Designing a minibinder for a Methylibium YfiR family protein

How does a small helical protein grip a surface that mixes oily and charged groups? This site on a YfiR family protein from Methylibium sp. sets valines, leucines and aromatic rings beside lysine, arginines and glutamates. Covering nonpolar surface generally pays, while burying a charge without a partner is costly.

The target sequence is: MELRCPSRRAVLRALVQAALAGWLTVAAVGPAVAATLEASVKAAYLYKFTGFVEWPPRAFAATDAPIIIGVVDAPEVLAELTPVLAGRSVHGRPLRARRVMPGETLEGVHMLYVPAPDGLPSAWLASARALPLLLVTDQPGGLASGGMLNFLLHEGRVRFEASPPAAERAGIRLSARLLAVAERVVP

The 63-residue starting binder is: MSEELYEELREAFKNNKSHSEIAKIVEKILEESKKNGDSGALERMKKIYPEQVDEEFDEIDED

Modelled complex:
Amino acid sequence: MELRCPSRRAVLRALVQAALAGWLTVAAVGPAVAATLEASVKAAYLYKFTGFVEWPPRAFAATDAPIIIGVVDAPEVLAELTPVLAGRSVHGRPLRARRVMPGETLEGVHMLYVPAPDGLPSAWLASARALPLLLVTDQPGGLASGGMLNFLLHEGRVRFEASPPAAERAGIRLSARLLAVAERVVP
Amino acid sequence: MSEELYEELREAFKNNKSHSEIAKIVEKILEESKKNGDSGALERMKKIYPEQVDEEFDEIDED
Repeated sequence: MELRCPSRRAVLRALVQAALAGWLTVAAVGPAVAATLEASVKAAYLYKFTGFVEWPPRAFAATDAPIIIGVVDAPEVLAELTPVLAGRSVHGRPLRARRVMPGETLEGVHMLYVPAPDGLPSAWLASARALPLLLVTDQPGGLASGGMLNFLLHEGRVRFEASPPAAERAGIRLSARLLAVAERVVP
Repeated sequence: MSEELYEELREAFKNNKSHSEIAKIVEKILEESKKNGDSGALERMKKIYPEQVDEEFDEIDED
């Protein structure tokens, strides 16, 4: 019996090496550098989303209350958000970002970046969806997991997809311009 | 560091170059930065990468 057909382990190693080589073609840049550059793009998107969605007035305790961007388990995105938001306002409201721990009370949070919703308590995510809070996810199937916007990679570029029905259920309007930029809009 | 490489990176985003083409430009920037002892290349690229977001929204910022 000839070993011309590679063994399962040899095929698996080749697949792993090809995946790493694909990663390392990107990571000729370095994984830490690539992750940092992606985080800077995602931070810019999160900022832009604040200017292209509308929250209902009941989402804010005062006319000058800040827009709060909560970030769950994504320290690189939070680090990039800080300088992006510094000194900026949207519709007369200063912008602020902070870390949010799963299980925290979400009153007063207007956007929540949850990169991996499937790993979080479902009851807590349900409470987020019951608030006028823009839920932004970053995983395959994130819209099906309750996200209103979800980051994806399209041809190696960070893009996003949108669910206007999910946003509408929370009382949030996604602008026509935001939907025109989206890679995909789920009816 | 050659300003040409940073401009090449900006142009690559504007022209929707492939991920692989953009990665090659970034690699050149990092190599030149290492050669010249310039530690600021990542900070420069962190300002360039997000410009694609602004261009997609095609708007005037009101800061």

All structures and binding effects here come from a computer model's assessment of the interface, not from measurements. Each design is compared with its parent, the best design up to that point.

1. Binder D54 forms a salt bridge with target K48, and binder F57, also in helix 3, nestles among target Y45, K48, F52, F160, L178 and V181. With D54->M and F57->L, predicted binding falls below the parent's: true or false? True, and by a lot. The model finds no reliable placement for the binder. Losing either the charge pair or the ring could be responsible.

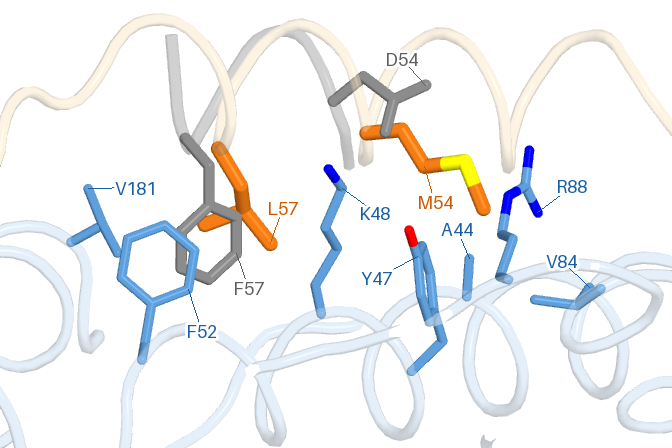
D54->M and F57->L, with old side chains gray, new ones orange and target residues, including K48, F52 and V181, blue. Dashes in these pictures mark polar contacts in a single prediction; the description keeps to bonds found in a majority of the models.

2. Binder E27 in helix 2 has no steady target contact, while F57 lies against the target's aromatic cluster. How would you rate E27->A with F57->W? It probably underperforms the parent badly. No convincing complex emerges, perhaps because tryptophan is too bulky for the space phenylalanine fills.

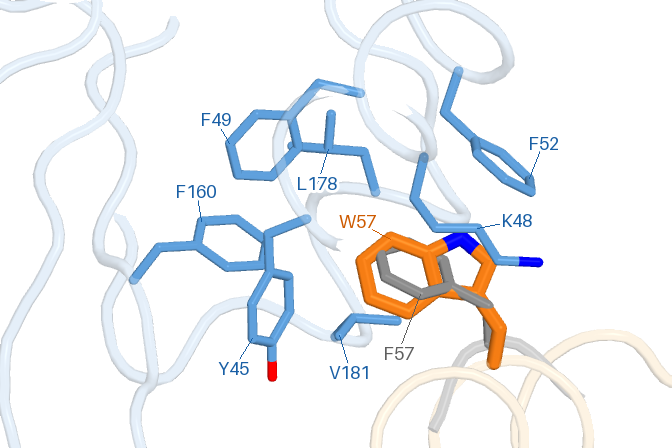
F57->W with target Y45, K48, F52 and F160.

3. Binder V26 in helix 2 grazes target V29, and binder loop residue E62 makes no lasting contact. Does binding get better or worse with V26->I and E62->K? Worse, the model predicts. I26 rests on target V29 and L37, K62 stays free, and binder I60 and D61 gain contacts. However, binder K46 loses target S40 and binder F57 loses target F160, so gains at the edge may come at the center's expense.

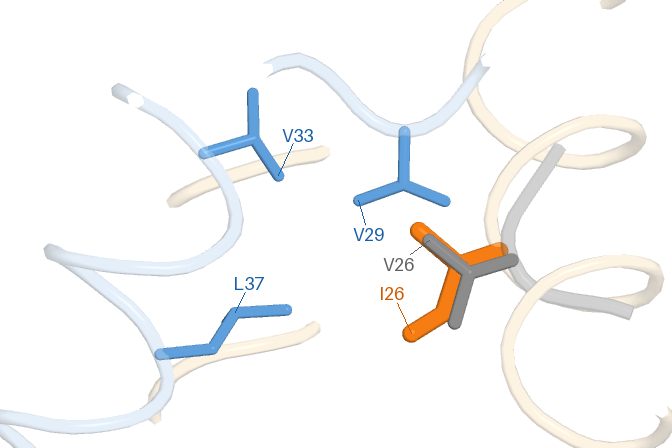
V26->I with target V29, V33 and L37.

4. Binder I22 in helix 2 brushes target R157, and F57 occupies its aromatic pocket. Is it true that I22->F with F57->I weakens predicted binding? Yes, greatly, and the binder's position becomes uncertain. Branched isoleucine may be a poor substitute for a flat ring, though added bulk at position 22 could also hurt.

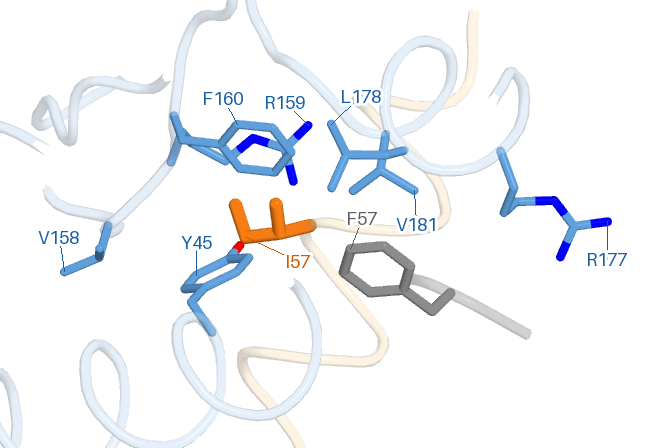
F57->I overlaid on the parent's pose, with target Y45, F160, L178 and V181.

5. Binder E8 in helix 1 has no stable partner on the target, and Q52 in helix 3 only skims target V41 and R157. How do E8->Q and Q52->N compare with the parent? They probably fall far short, with no dependable docking. The parent's contacts do not explain so large a loss.

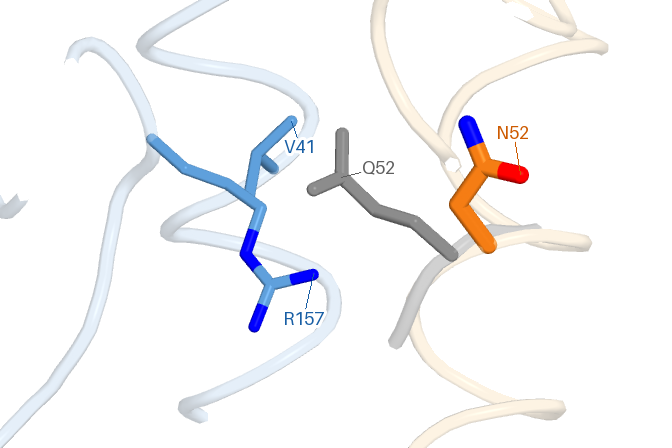
Q52->N with target V41 and R157.

6. Binder E56 hydrogen-bonds to target Y45, pairs with R159 and touches V181, while its neighbor F57 fills the pocket. Can you tell which way E56->D with F57->Y moves binding? Most likely far downward, and the model cannot settle on a complex. Shorter aspartate may miss its partners, and tyrosine may bury an unsatisfied hydroxyl.

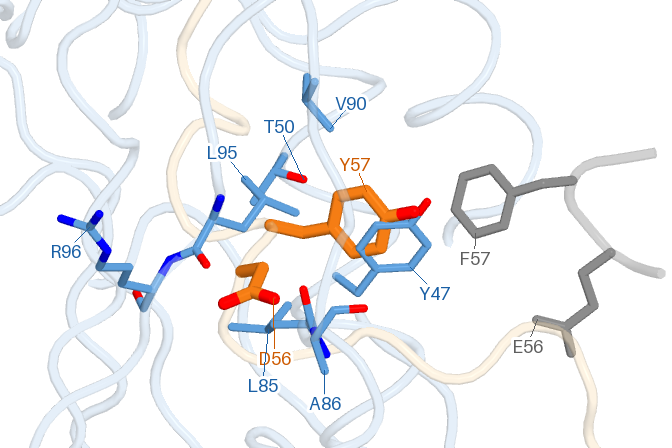
E56->D and F57->Y overlaid on the parent's pose, with target Y47, T50 and L85.

7. Binder L30 in helix 2 leans on target V29 and V33, and binder F57 on target Y45, F52 and their neighbors. True or false: with L30->F and F57->Y, the binder no longer matches its parent? True; it is predicted to bind far less well, with no trustworthy pose. Both side chains grow, so crowding at either patch is plausible.

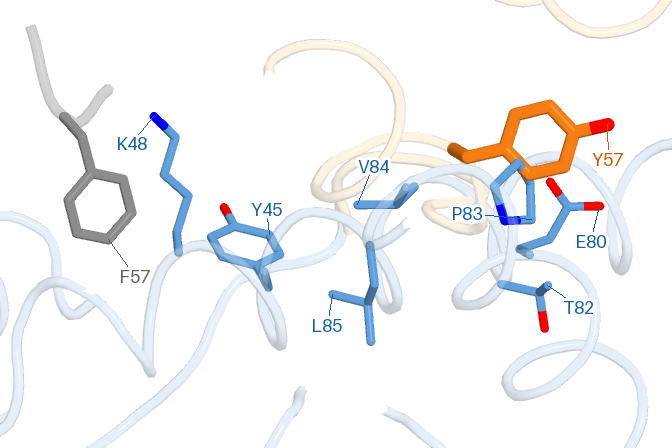
F57->Y overlaid on the parent's pose, with target Y45, K48 and E80.

8. Binder I22 just reaches target R157, while F57 sits in the pocket. What do you make of I22->D with F57->L? It probably does much worse than the parent, and no clear binding mode appears. Aspartate may destabilize helix 2, and leucine may leave the pocket partly empty.

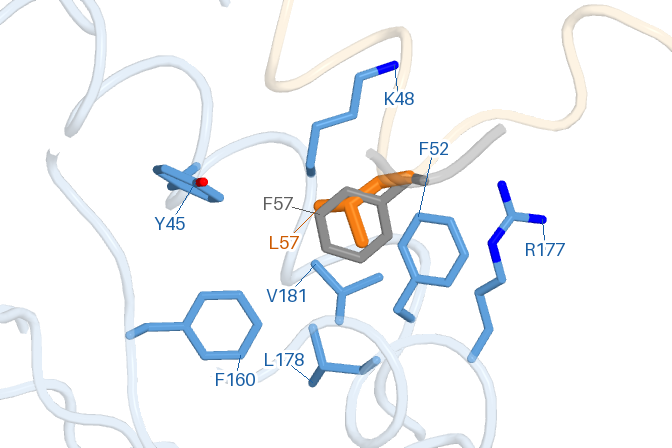
F57->L with target Y45, F52, F160 and L178.

9. Binder A23 in helix 2 makes no regular contact, whereas Y49 in helix 3 covers target L37 and V41. Is binding better or worse with A23->L and Y49->H? Much worse, most likely, with the docking unresolved. Smaller, more polar histidine may suit that oily patch poorly, although leucine could share the blame.

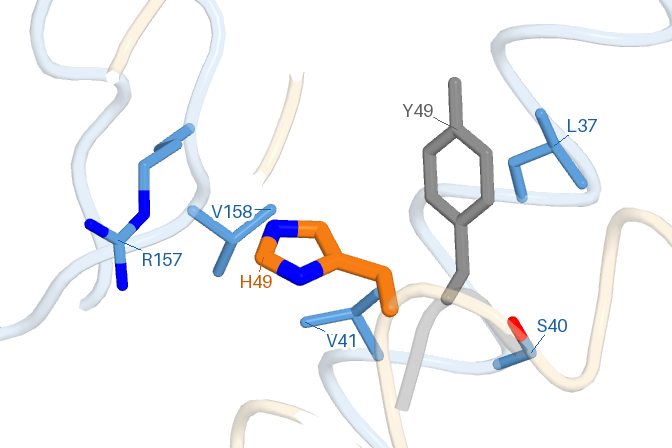
Y49->H with target L37, S40 and V41.

10. Binder loop residue K17 lightly touches target R157, and binder A23 has no steady partner. Is it true that K17->R with A23->Q lowers predicted binding? No; predicted binding improves, and this design becomes the parent. The backbone of R17 hydrogen-bonds to target R157, while Q23 makes no steady contact. A better-positioned loop may be the reason, but neither mutation is tested alone.

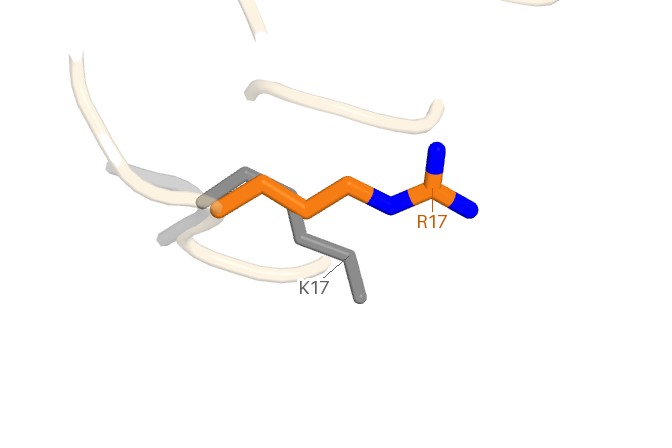
K17->R, with no target residue close enough to draw.

11. Binder F13 in helix 1 lies against target R157. In this parent, binder F57 contacts target Y45, K48, F52, L178 and V181, and its backbone hydrogen-bonds to R177. How would you judge F13->Y with F57->Y? It probably trails the parent by a wide margin, with no credible complex. Each mutation adds only a hydroxyl, suggesting that at least one site cannot accommodate it.

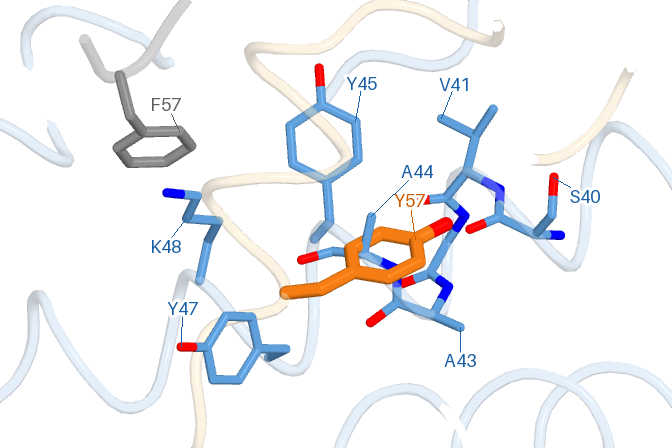
F57->Y overlaid on the parent's pose, with target A44, Y45 and K48.

12. Binder I22 grazes target R157, and binder Y49 spans target L37 and V41. Do I22->Q and Y49->A help or hurt binding? They most likely hurt it severely. Q22 merely brushes target G156, and A49 scarcely reaches L37, S40 and V41. Some packing appears elsewhere, but binder N16 and R17 lose their hydrogen bonds to target R157. Both the missing ring and the disturbed loop may contribute.

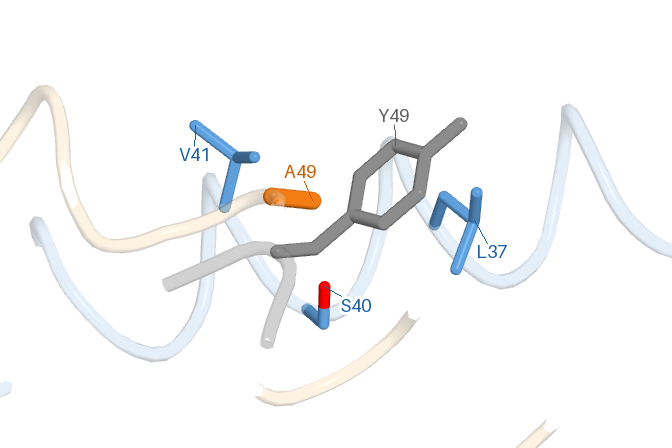
Y49->A with target L37, S40 and V41.

13. Binder F13 rests on target R157, and binder E31 in helix 2 skims target V26. With F13->N and E31->Y, predicted binding drops: true or false? True. N13 hardly reaches R157, and Y31 finds no steady partner. Binder Q52 gains a hydrogen bond to R157 as N16 loses one, and binder K46 leaves target S40. Reduced nonpolar cover for the arginine may explain the decline.

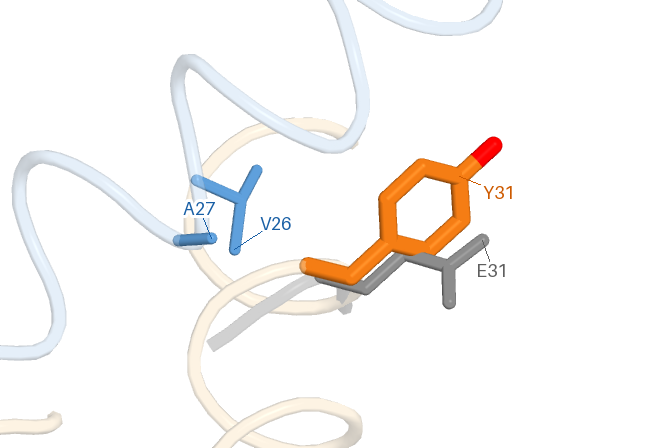
E31->Y with target V26 and A27.

14. Binder H19 in helix 2 touches target G156 and hydrogen-bonds to its backbone, while binder V53 in helix 3 fits against target A44, Y45 and K48. How does H19->L with V53->Y measure up? It probably performs far below the parent, and the model cannot place it with confidence. Leucine's side chain cannot hydrogen-bond, and tyrosine may overfill valine's niche.

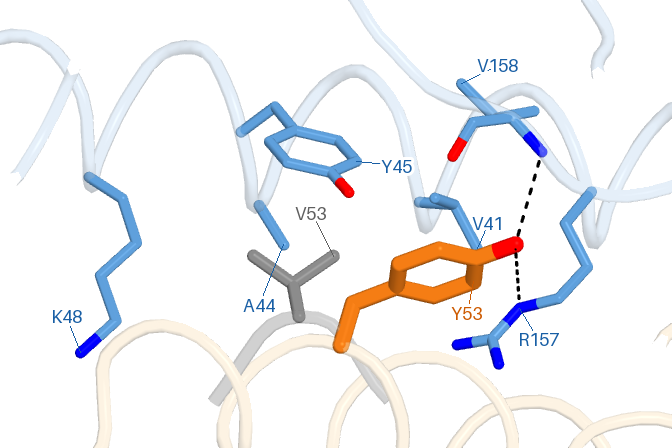
V53->Y with target V41, A44, Y45 and K48.

15. Binder F13 leans on target R157, and binder E27 now brushes target A27. Would you expect better or worse binding from F13->L with E27->A? Better, most likely, and both mutations are kept. The backbone of L13 hydrogen-bonds to R157, and the new alanine grazes target A28 and V29. Binder Q23 now meets V29 and binder Q52 bonds to R157, although R17 loses its bond and K46 its packing against target E80. Smaller side chains may let the binder settle more comfortably. Because E27->A is tolerated here, F57->W is the likelier culprit in design 2.

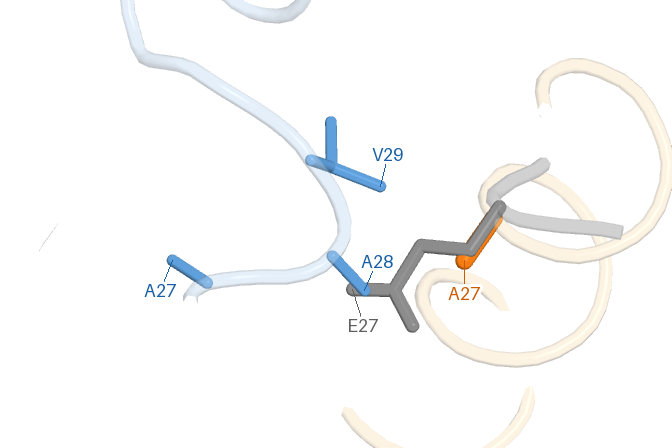
Binder E27->A with target A27, A28 and V29.

Design 15 is the best predicted binder overall, carrying F13->L, K17->R, A23->Q and E27->A in a confidently modelled complex.

Its sequence is: MSEELYEELREALKNNRSHSEIQKIVAKILEESKKNGDSGALERMKKIYPEQVDEEFDEIDED

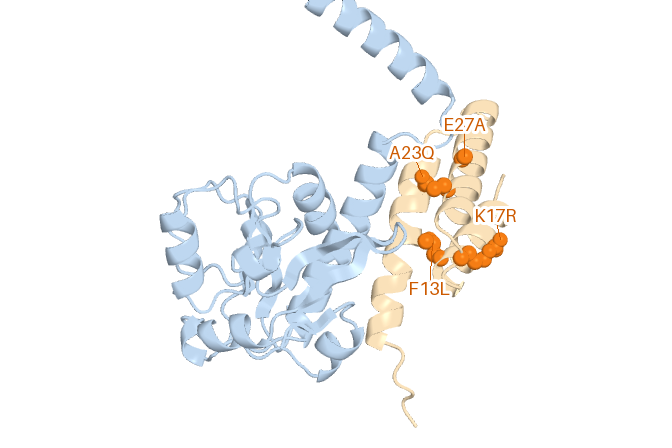
The final complex, with the target pale blue, the binder pale orange and side chains that differ from the start as orange spheres.

What, then, does this target want? The predictions favor leaving the face of binder helix 3 intact: phenylalanine at 57 in the aromatic pocket, compact valine at 53, and Y49 and L42 over the nonpolar patch around target L37. Complementary charges flank them, with binder D54 and D58 meeting target K48, binder E56 meeting target R159, and binder K46 meeting target E80.

The predicted gains come outside that helix, where binder L13, through its backbone, and N16 join Q52 in hydrogen-bonding to target R157, and binder Q23, V26 and L30 cover target V29 and V33. The predictions disfavor designs that replace F57, shrink Y49, enlarge V53, shorten Q52 or E56, or remove the charge of D54. Since every mutation comes paired with another, each warning is an inference, best supported at F57.